The starting design is a 63-residue minibinder directed at a DUF4352 domain-containing protein from Streptomyces, of which the sequence shown may be a single domain.

Target: MLLTLTACGGNEPSTPTVSKTSSSPEPAATTSNSPSPTPTDTTYKLGETAKVTTDDASFTVTALAYTQPVKGPQPPDPTTQGGDVWATVEAKVCSVSGITLTVTQFPWSLAYADGTVVKVTGSTGGDLPKPEFPMDQPIKNGRCIKGKIPFPVMNNIRPERVVYAPEALSATPVEWTIPKQ

Starting design: GRWLTLEVMGDELIFPYDPNKPNHIRVYSRDSGRRYDVYNDGRRITVYRDEDDYRVTFDVDLD

This is the structural model for those sequences.
């Protein structure tokens, strides 16, 4: 049991680091840039880029946009962890260095004020929103992948945040605030 | 269309199904991340996993 605290989860001095990379800086002259990010508190605005460094790899990750509703096939029924419409996160991942990174939709989720979390369905293709963010795509260092991740949601409520939490960041997810309407 | 839920080899697969639109899609288990190829042949669903040639077929009874 105690070995679970030595996994890549938890708040141990495990490997990953996350630092903010500003992509649209300076609405104001006072650029009190965030200092080096506090590891437990990495919340971004849509369009801002996080740089992630693990023992094995370095890459950047950005939630570029959130759209609700979007066109698509009928989503899964709300009573089975679905929704009445689709939403998408447009995401971008760029490999910087290290081992070959394989990108997937699974680390991405939507978090709501009431603590509800919406995950991806795992289905791809068909009439789902395009271009699709991959489920199983290796990317070479220096390359990027961009695409849309569909989520079944209820149209009458918006999530608060986009969450990116791969295994390596399970204790310190990267989050982007979704603007209110 | 509608969505089906199938349990295959301990994985739960959730995917869209329309008997009038035969297709082939990739479905990844939300639990394991394992990839399955799902073929809709109308009233027959074939689930295939290429890493070990696992294959199972389901007949869908809508009535």
């Amino acid at each position: 049991m105690l070995l679970t605290l030595t996994a890549c989860g938890g708040n141990e001095p495990s490997t990953p680091t996350v630092s903010k990379t500003s992509s649209s800086p300076e609405p104001a002259a006072t650029t009190s840039n965030s200092p080096s990010p506090t590891p437990t508190d990495t919340t971004y605005k849509l369009g801002e880029t996080a740089k992630v460094t693990t023992d094995d790899a370095s890459f950047t990750v950005t939630a570029l946009a959130y759209t609700q509703p979007v066109k698509g096939p009928q989503p899964p029924d709300p009573t089975t962890q679905g929704g009445d419409v689709w939403a998408t996160v447009e995401a971008k991942v760029c490999s910087v260095s290290g081992i070959t990174l394989t990108v997937t939709q699974f680390p991405w989720s939507l978090a709501y004020a009431d603590g509800t979390v919406v995950k991806v369905t795992g289905s791809t293709g068909g009439d789902l929103p395009k271009p699709e963010f991959p489920m199983d795509q290796p990317i070479k260092n220096g390359r990027c992948i961009k695409g849309k991740i569909p989520f079944p949601v209820m149209n009458n409520i918006r999530p608060e945040r986009v969450v990116y939490a791969p295994e390596a960041l399970s204790a310190t997810p990267v989050e982007w605030t979704i603007p209110k309407q | 269309g509608r969505w089906l839920t199938l349990e295959v080899m301990g994985d739960e697969l959730i995917f869209p199904y329309d008997p009038n639109k035969p297709n082939h899609i990739r479905v990844y288990s939300r639990d394991s991340g394992r990839r399955y190829d799902v073929y809709n042949d109308g009233r027959r669903i074939t689930v295939y996993r290429d890493e070990d040639d696992y294959r199972v077929t389901f007949d869908v009874d809508l009535d």

The binder lays its strands against a site made mostly of target loops. On its third strand, R26 and Y28 form backbone-to-backbone hydrogen bonds with target T124 and G122, and the Y28 ring rests against target F106, G122, T124, M135 and D136. Binder W3 sits among target P75, P76, W86, T121 and S123 and hydrogen-bonds to the backbone of Q74. Binder I14 bonds through its backbone to target S123, while R30, in a binder loop, lies against target F106 and T121 and bonds to the V120 backbone.

All structures and binding outcomes here are computed predictions, with no affinity measurements behind them. Each trial modifies the best design so far, called the reference.

Trial 1 makes I14L/S29D, and the predicted interaction with the target benefits. On the second strand, L14 keeps the backbone bond to target S123 and adds packing against T121, perhaps because leucine branches farther from the backbone than isoleucine. Binder position 29 only grazes target F106 before and after, and Y28 loses contact with target T124. Neither change is tested alone, so the credit cannot be assigned. This variant becomes the reference.

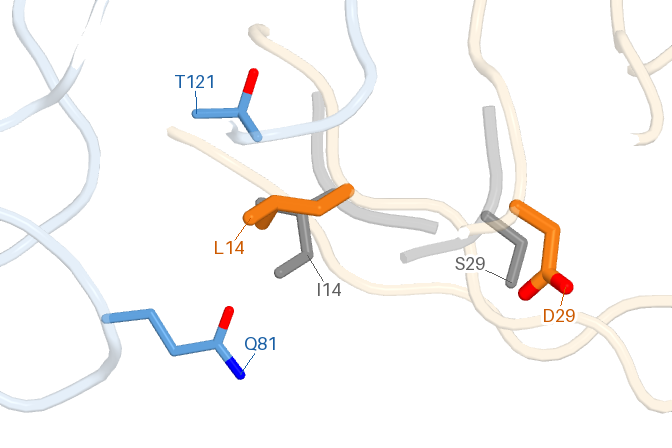
I14L/S29D near target Q81 and T121, with old side chains in gray, new ones in orange and target residues in blue. Only one of the repeated predictions is pictured each time, with dashes for its possible hydrogen bonds; the text follows the consensus of the predictions, so the two can differ.

Trial 2 makes L14M/K21Q/R26K, which appears in the models to compromise binding severely. M14 keeps the bond to target S123 but packs against P76 instead of T121. K26 retains the backbone pairing with target T124 and adds another bond to it, and Y28 regains its T124 contact. Binder loop position 21 has no stable contact as lysine or glutamine. These modest shifts do not explain so large a loss, and the reference stands.

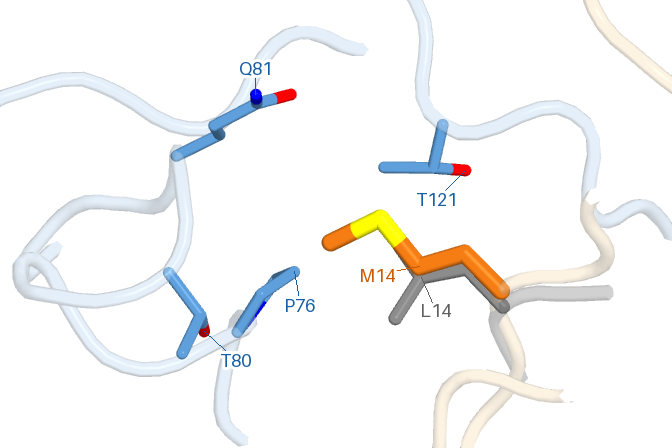
L14M with target P76, T80, Q81 and T121.

Trial 3 makes G1N/F15I/V27I, which in silico should lower affinity sharply. The original residues only brush the target: G1 at Q74, F15 at S123, and V27 at G122 and S123. The variant cannot be placed reliably on the target and is dropped. F15 and V27 may support the strands that carry the interface, although the responsible change is unknown.

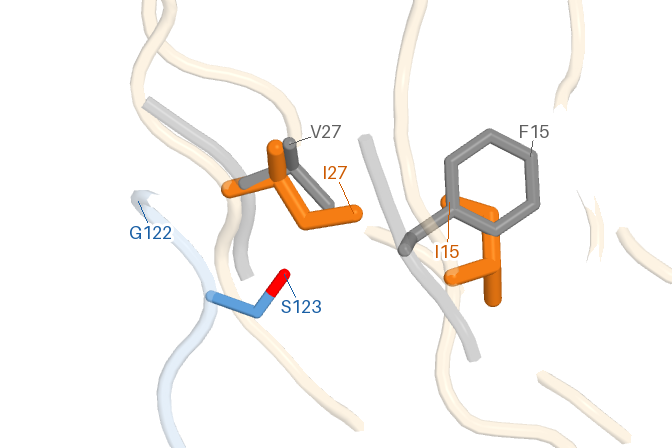
V27I and F15I with target G122 and S123.

Trial 4 makes R30K, and the variant is predicted to bind far less strongly. In the reference, R30 hydrogen-bonds to the backbone of target F106 and packs against F106 and K119, despite sharing a positive charge with the latter. K30 keeps only the F106 packing. Positive charge alone is evidently insufficient, and the reach and flat, hydrogen-bonding guanidinium group of arginine probably matter. R30 stays.

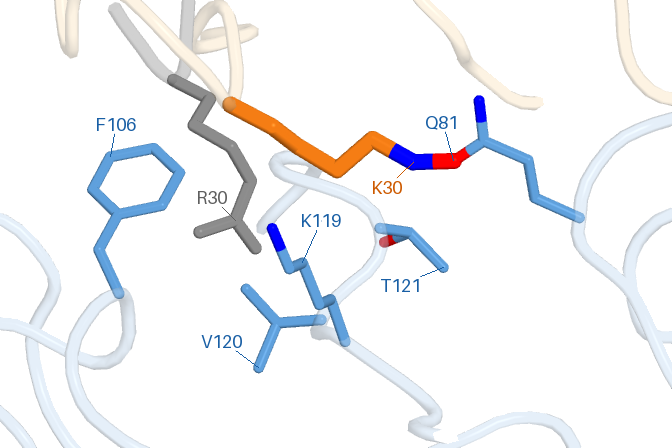
R30K with target Q81, F106, K119, V120 and T121.

Trial 5 makes W3L/R30E, which greatly lowers predicted affinity relative to the reference. No dependable bound arrangement emerges. Leucine lacks both the broad ring that W3 sets against the target prolines and W86 and the ring NH that can donate a hydrogen bond. Glutamate might complement target K119 in charge, but it cannot donate a bond to the F106 backbone as arginine can. Either loss could be responsible, and neither change is kept.

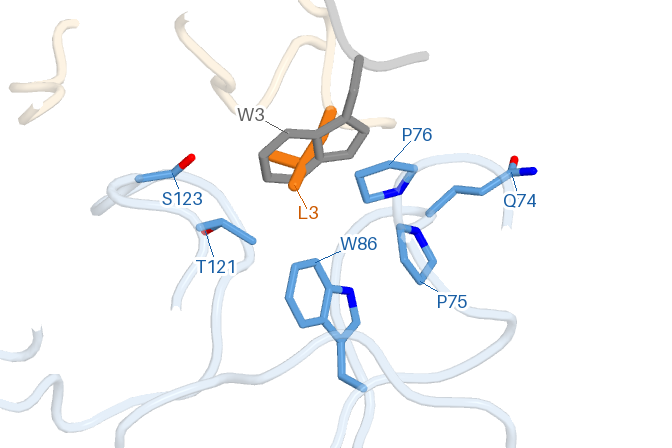
W3L with target Q74, P75, P76, W86, T121 and S123.

Trial 6 makes W3L/P16D, and the modelled interaction suffers heavily. The binder again has no well-defined position, this time with R30 intact. P16, on the second strand, has only a glancing contact with target S123, though replacing it could alter the local backbone. The recurrence of W3L points toward a need for the large ring without isolating it. The reference is unchanged.

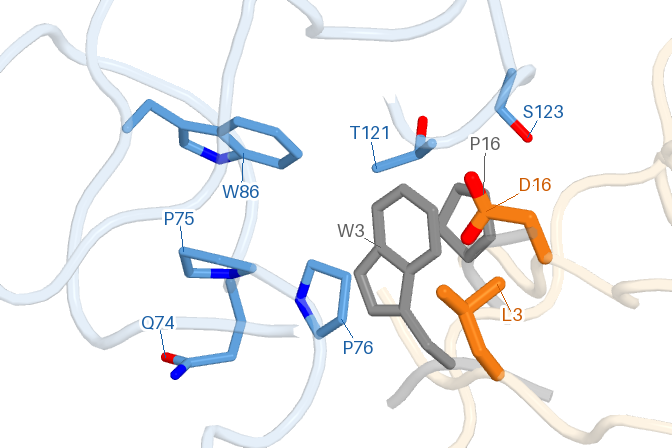
W3L/P16D overlaid on the reference pose, with target Q74, P75, P76, W86, T121 and S123.

Trial 7 makes R30M, which appears to compromise predicted binding. M30 packs against target F106 and V120 and removes the like-charge pairing with K119, but loses the bond to the F106 backbone. The penalty is smaller than for lysine, plausibly because methionine gives up that bond without keeping a positive charge in the vicinity of target K119. Arginine is retained.

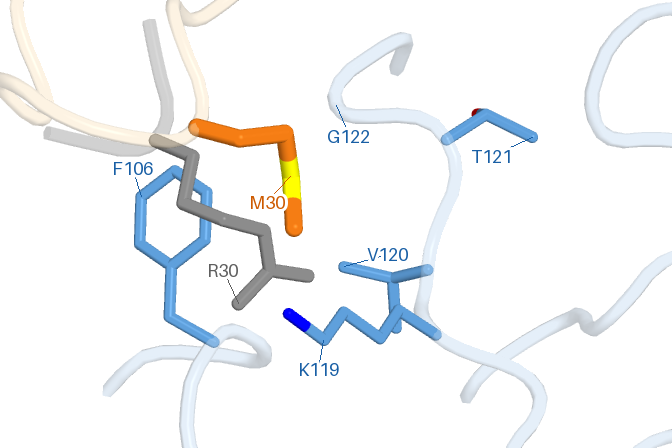
R30M with target F106, K119, V120, T121 and G122.

Trial 8 makes W3F/R26L/R30V, which in silico should lower affinity. F3 still packs against target P75, P76, W86 and T121, but loses S123 and the bond to Q74. L26 preserves the pairing with target T124, as expected of a backbone interaction, while V30 touches only target V120. Elsewhere, binder D31 gains a salt bridge with target K119, L14 gains P76 but loses its S123 bond, and Y28 exchanges D136 packing for G122. The complex stays defined, unlike those with W3L, which suggests that an aromatic ring partly substitutes for tryptophan. The variant is not adopted.

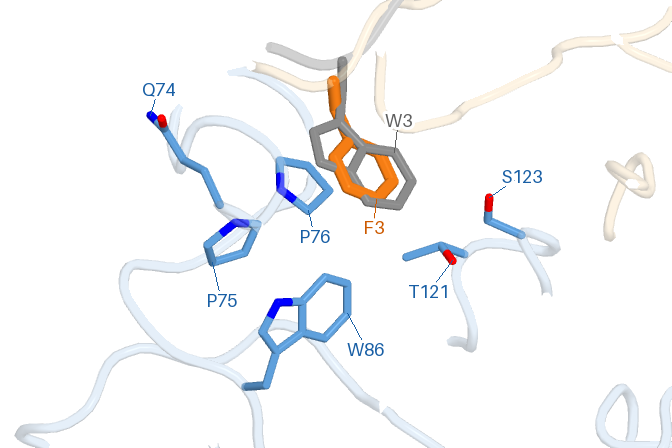
W3F with target Q74, P75, P76, W86, T121 and S123.

Trial 9 makes K21I/V27F/R30T, and the models indicate that the variant probably binds much less strongly. They give it no trustworthy placement. Threonine is likely too short to reproduce the R30 bond to target F106, and phenylalanine adds bulk within the strand that pairs with the target. With binder K21 also replaced, the causes cannot be separated, and all three changes are discarded.

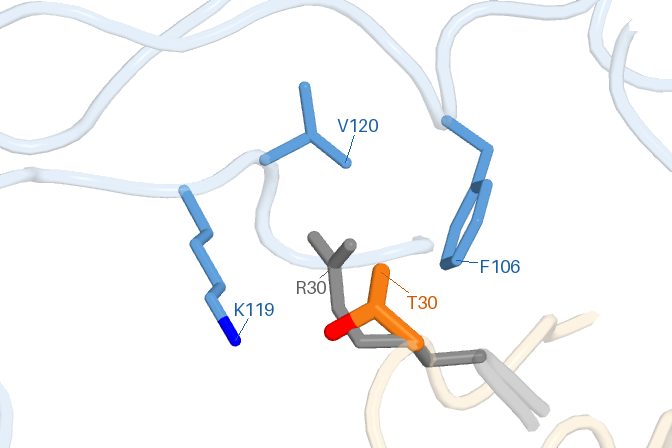
R30T with target F106, K119 and V120.

Trial 10 makes K21M, which puts predicted affinity far below the reference baseline. This single change leaves the binding mode unresolved, although K21 has no persistent target contact in the reference. The contacts therefore offer no explanation. Its positive charge may matter, since the variants carrying glutamine or isoleucine here also fare poorly. K21 stays.

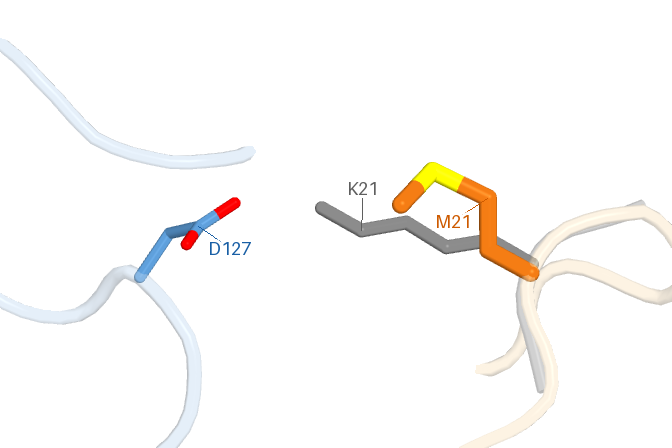
K21M with target D127.

Trial 11 makes Y28H, and the computed interaction benefits. H28 keeps the backbone pairing with target G122 and the packing against F106 and M135, but no longer contacts D136. Binder R30 also stops packing against target K119. The gain thus comes without new contacts; the smaller ring may simply fit better beside F106 and M135. This variant becomes the reference.

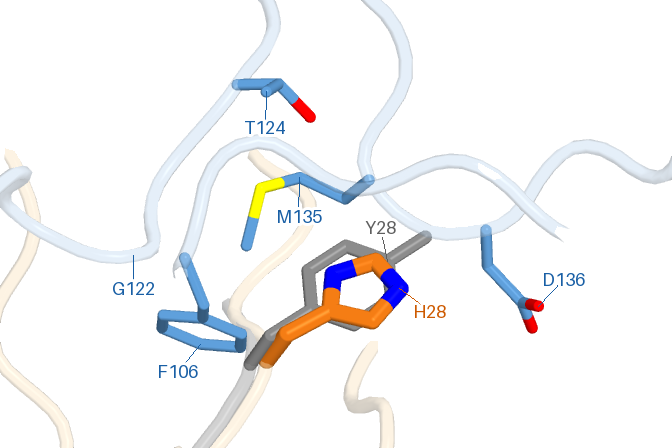
Y28H with target F106, G122, T124, M135 and D136.

Trial 12 makes D63N, which appears neutral in the predictions. The binder's C-terminal residue makes no lasting target contact in either form, so its side-chain charge seems unimportant. The reference keeps D63.

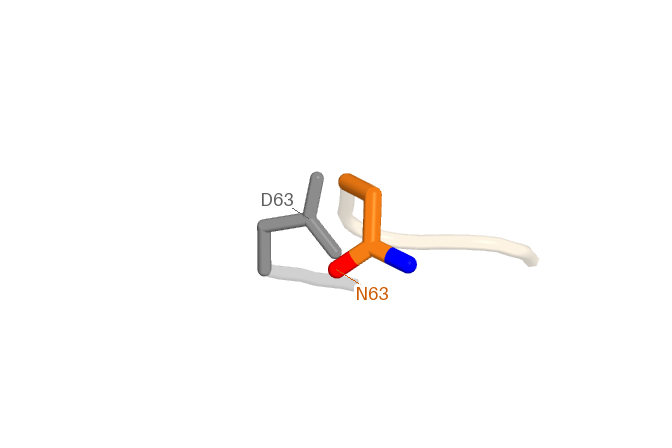
D63N, with no target residue close enough to be drawn.

Trial 13 makes Y17F/N23E, which in silico should not appreciably alter affinity. Position 17, on the binder's second strand, has no stable target contact with or without its hydroxyl. Loop residue N23 has none either, whereas E23 brings a negative charge near target D127. That potential repulsion has no evident net cost, but the pair is not carried forward.

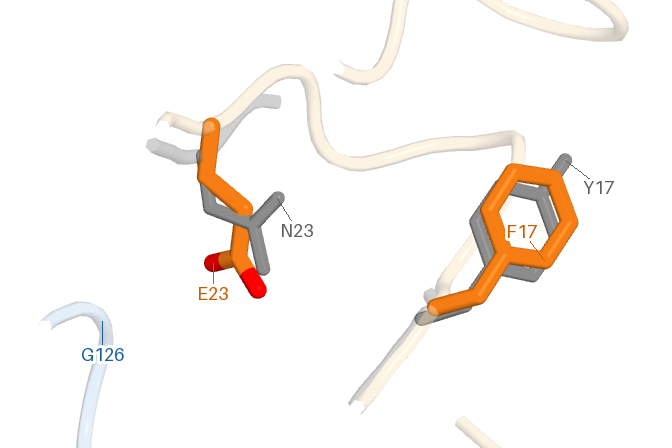
N23E and Y17F with target G126.

Trial 14 makes G1T/F15N, and the variant is expected to bind far more weakly. It has no convincing docked position, although G1 and F15 only skim target Q74 and S123. Both positions also changed in trial 3, with a similar result. The flexible terminal glycine, the hydrophobic ring or both may be needed to shape the binder. The reference stands.

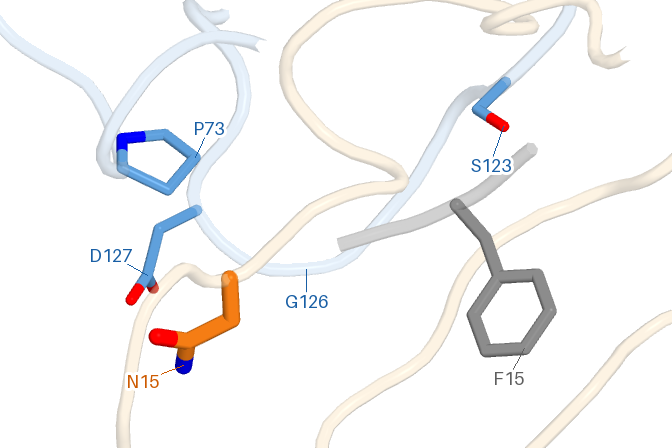
F15N overlaid on the reference pose, with target P73, S123, G126 and D127.

Trial 15 makes N23E/V47I/R49N, which raises predicted affinity above the reference baseline. E23 again lies near the like-charged target D127, and positions 47 and 49, on the binder's fifth strand, make no sustained target contact before or after. Since N23E brought no gain alongside Y17F, an indirect effect of the fifth-strand changes is plausible but unproven. All three are kept.

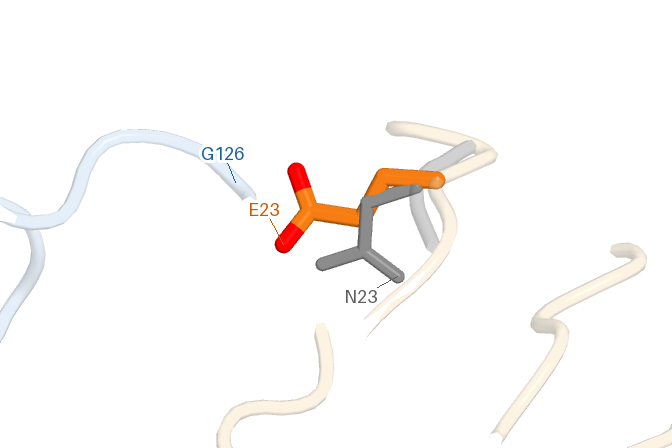
N23E with target G126.

The best design overall is this variant, carrying I14L/N23E/Y28H/S29D/V47I/R49N. It is predicted to bind far better than the starting design, with a confidently modelled interface.

Final design: GRWLTLEVMGDELLFPYDPNKPEHIRVHDRDSGRRYDVYNDGRRITIYNDEDDYRVTFDVDLD

In this complex, binder W3 also reaches target L128, L14 packs against target P76 rather than T121, and I25 rests on target G125. Binder K21 forms a salt bridge with target D127, which may account for the earlier sensitivity of that position.

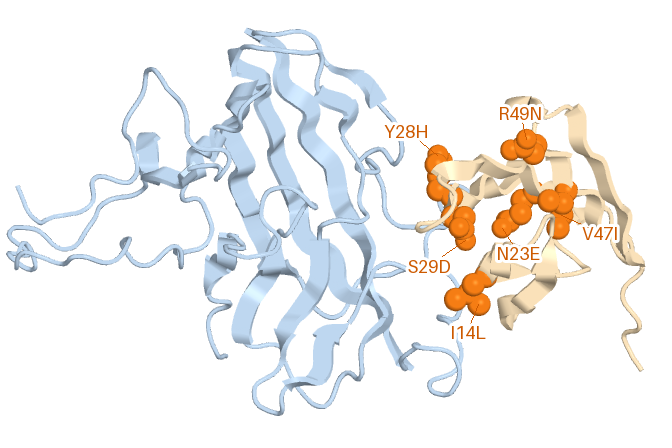
The whole final complex, with the target in pale blue, the binder in pale orange and side chains that differ from the start as orange spheres.

The predictions favor a binder whose backbone bonds to target G122, S123 and T124 through positions 28, 14 and 26. Around that pairing, they favor tryptophan at 3 against the target prolines and W86, histidine over tyrosine at 28 beside F106 and M135, and arginine at 30 to bond with the F106 backbone. Lysine is preferred at 21, near target D127, and leucine suits 14, although its contribution is not isolated. They disfavor smaller residues at 3, substitutes for R30 even of the same charge, and neutral residues at 21. Binder G1, F15 and V27 also warrant caution, because every combination that alters them is predicted to fare much worse despite their slight contact with the target.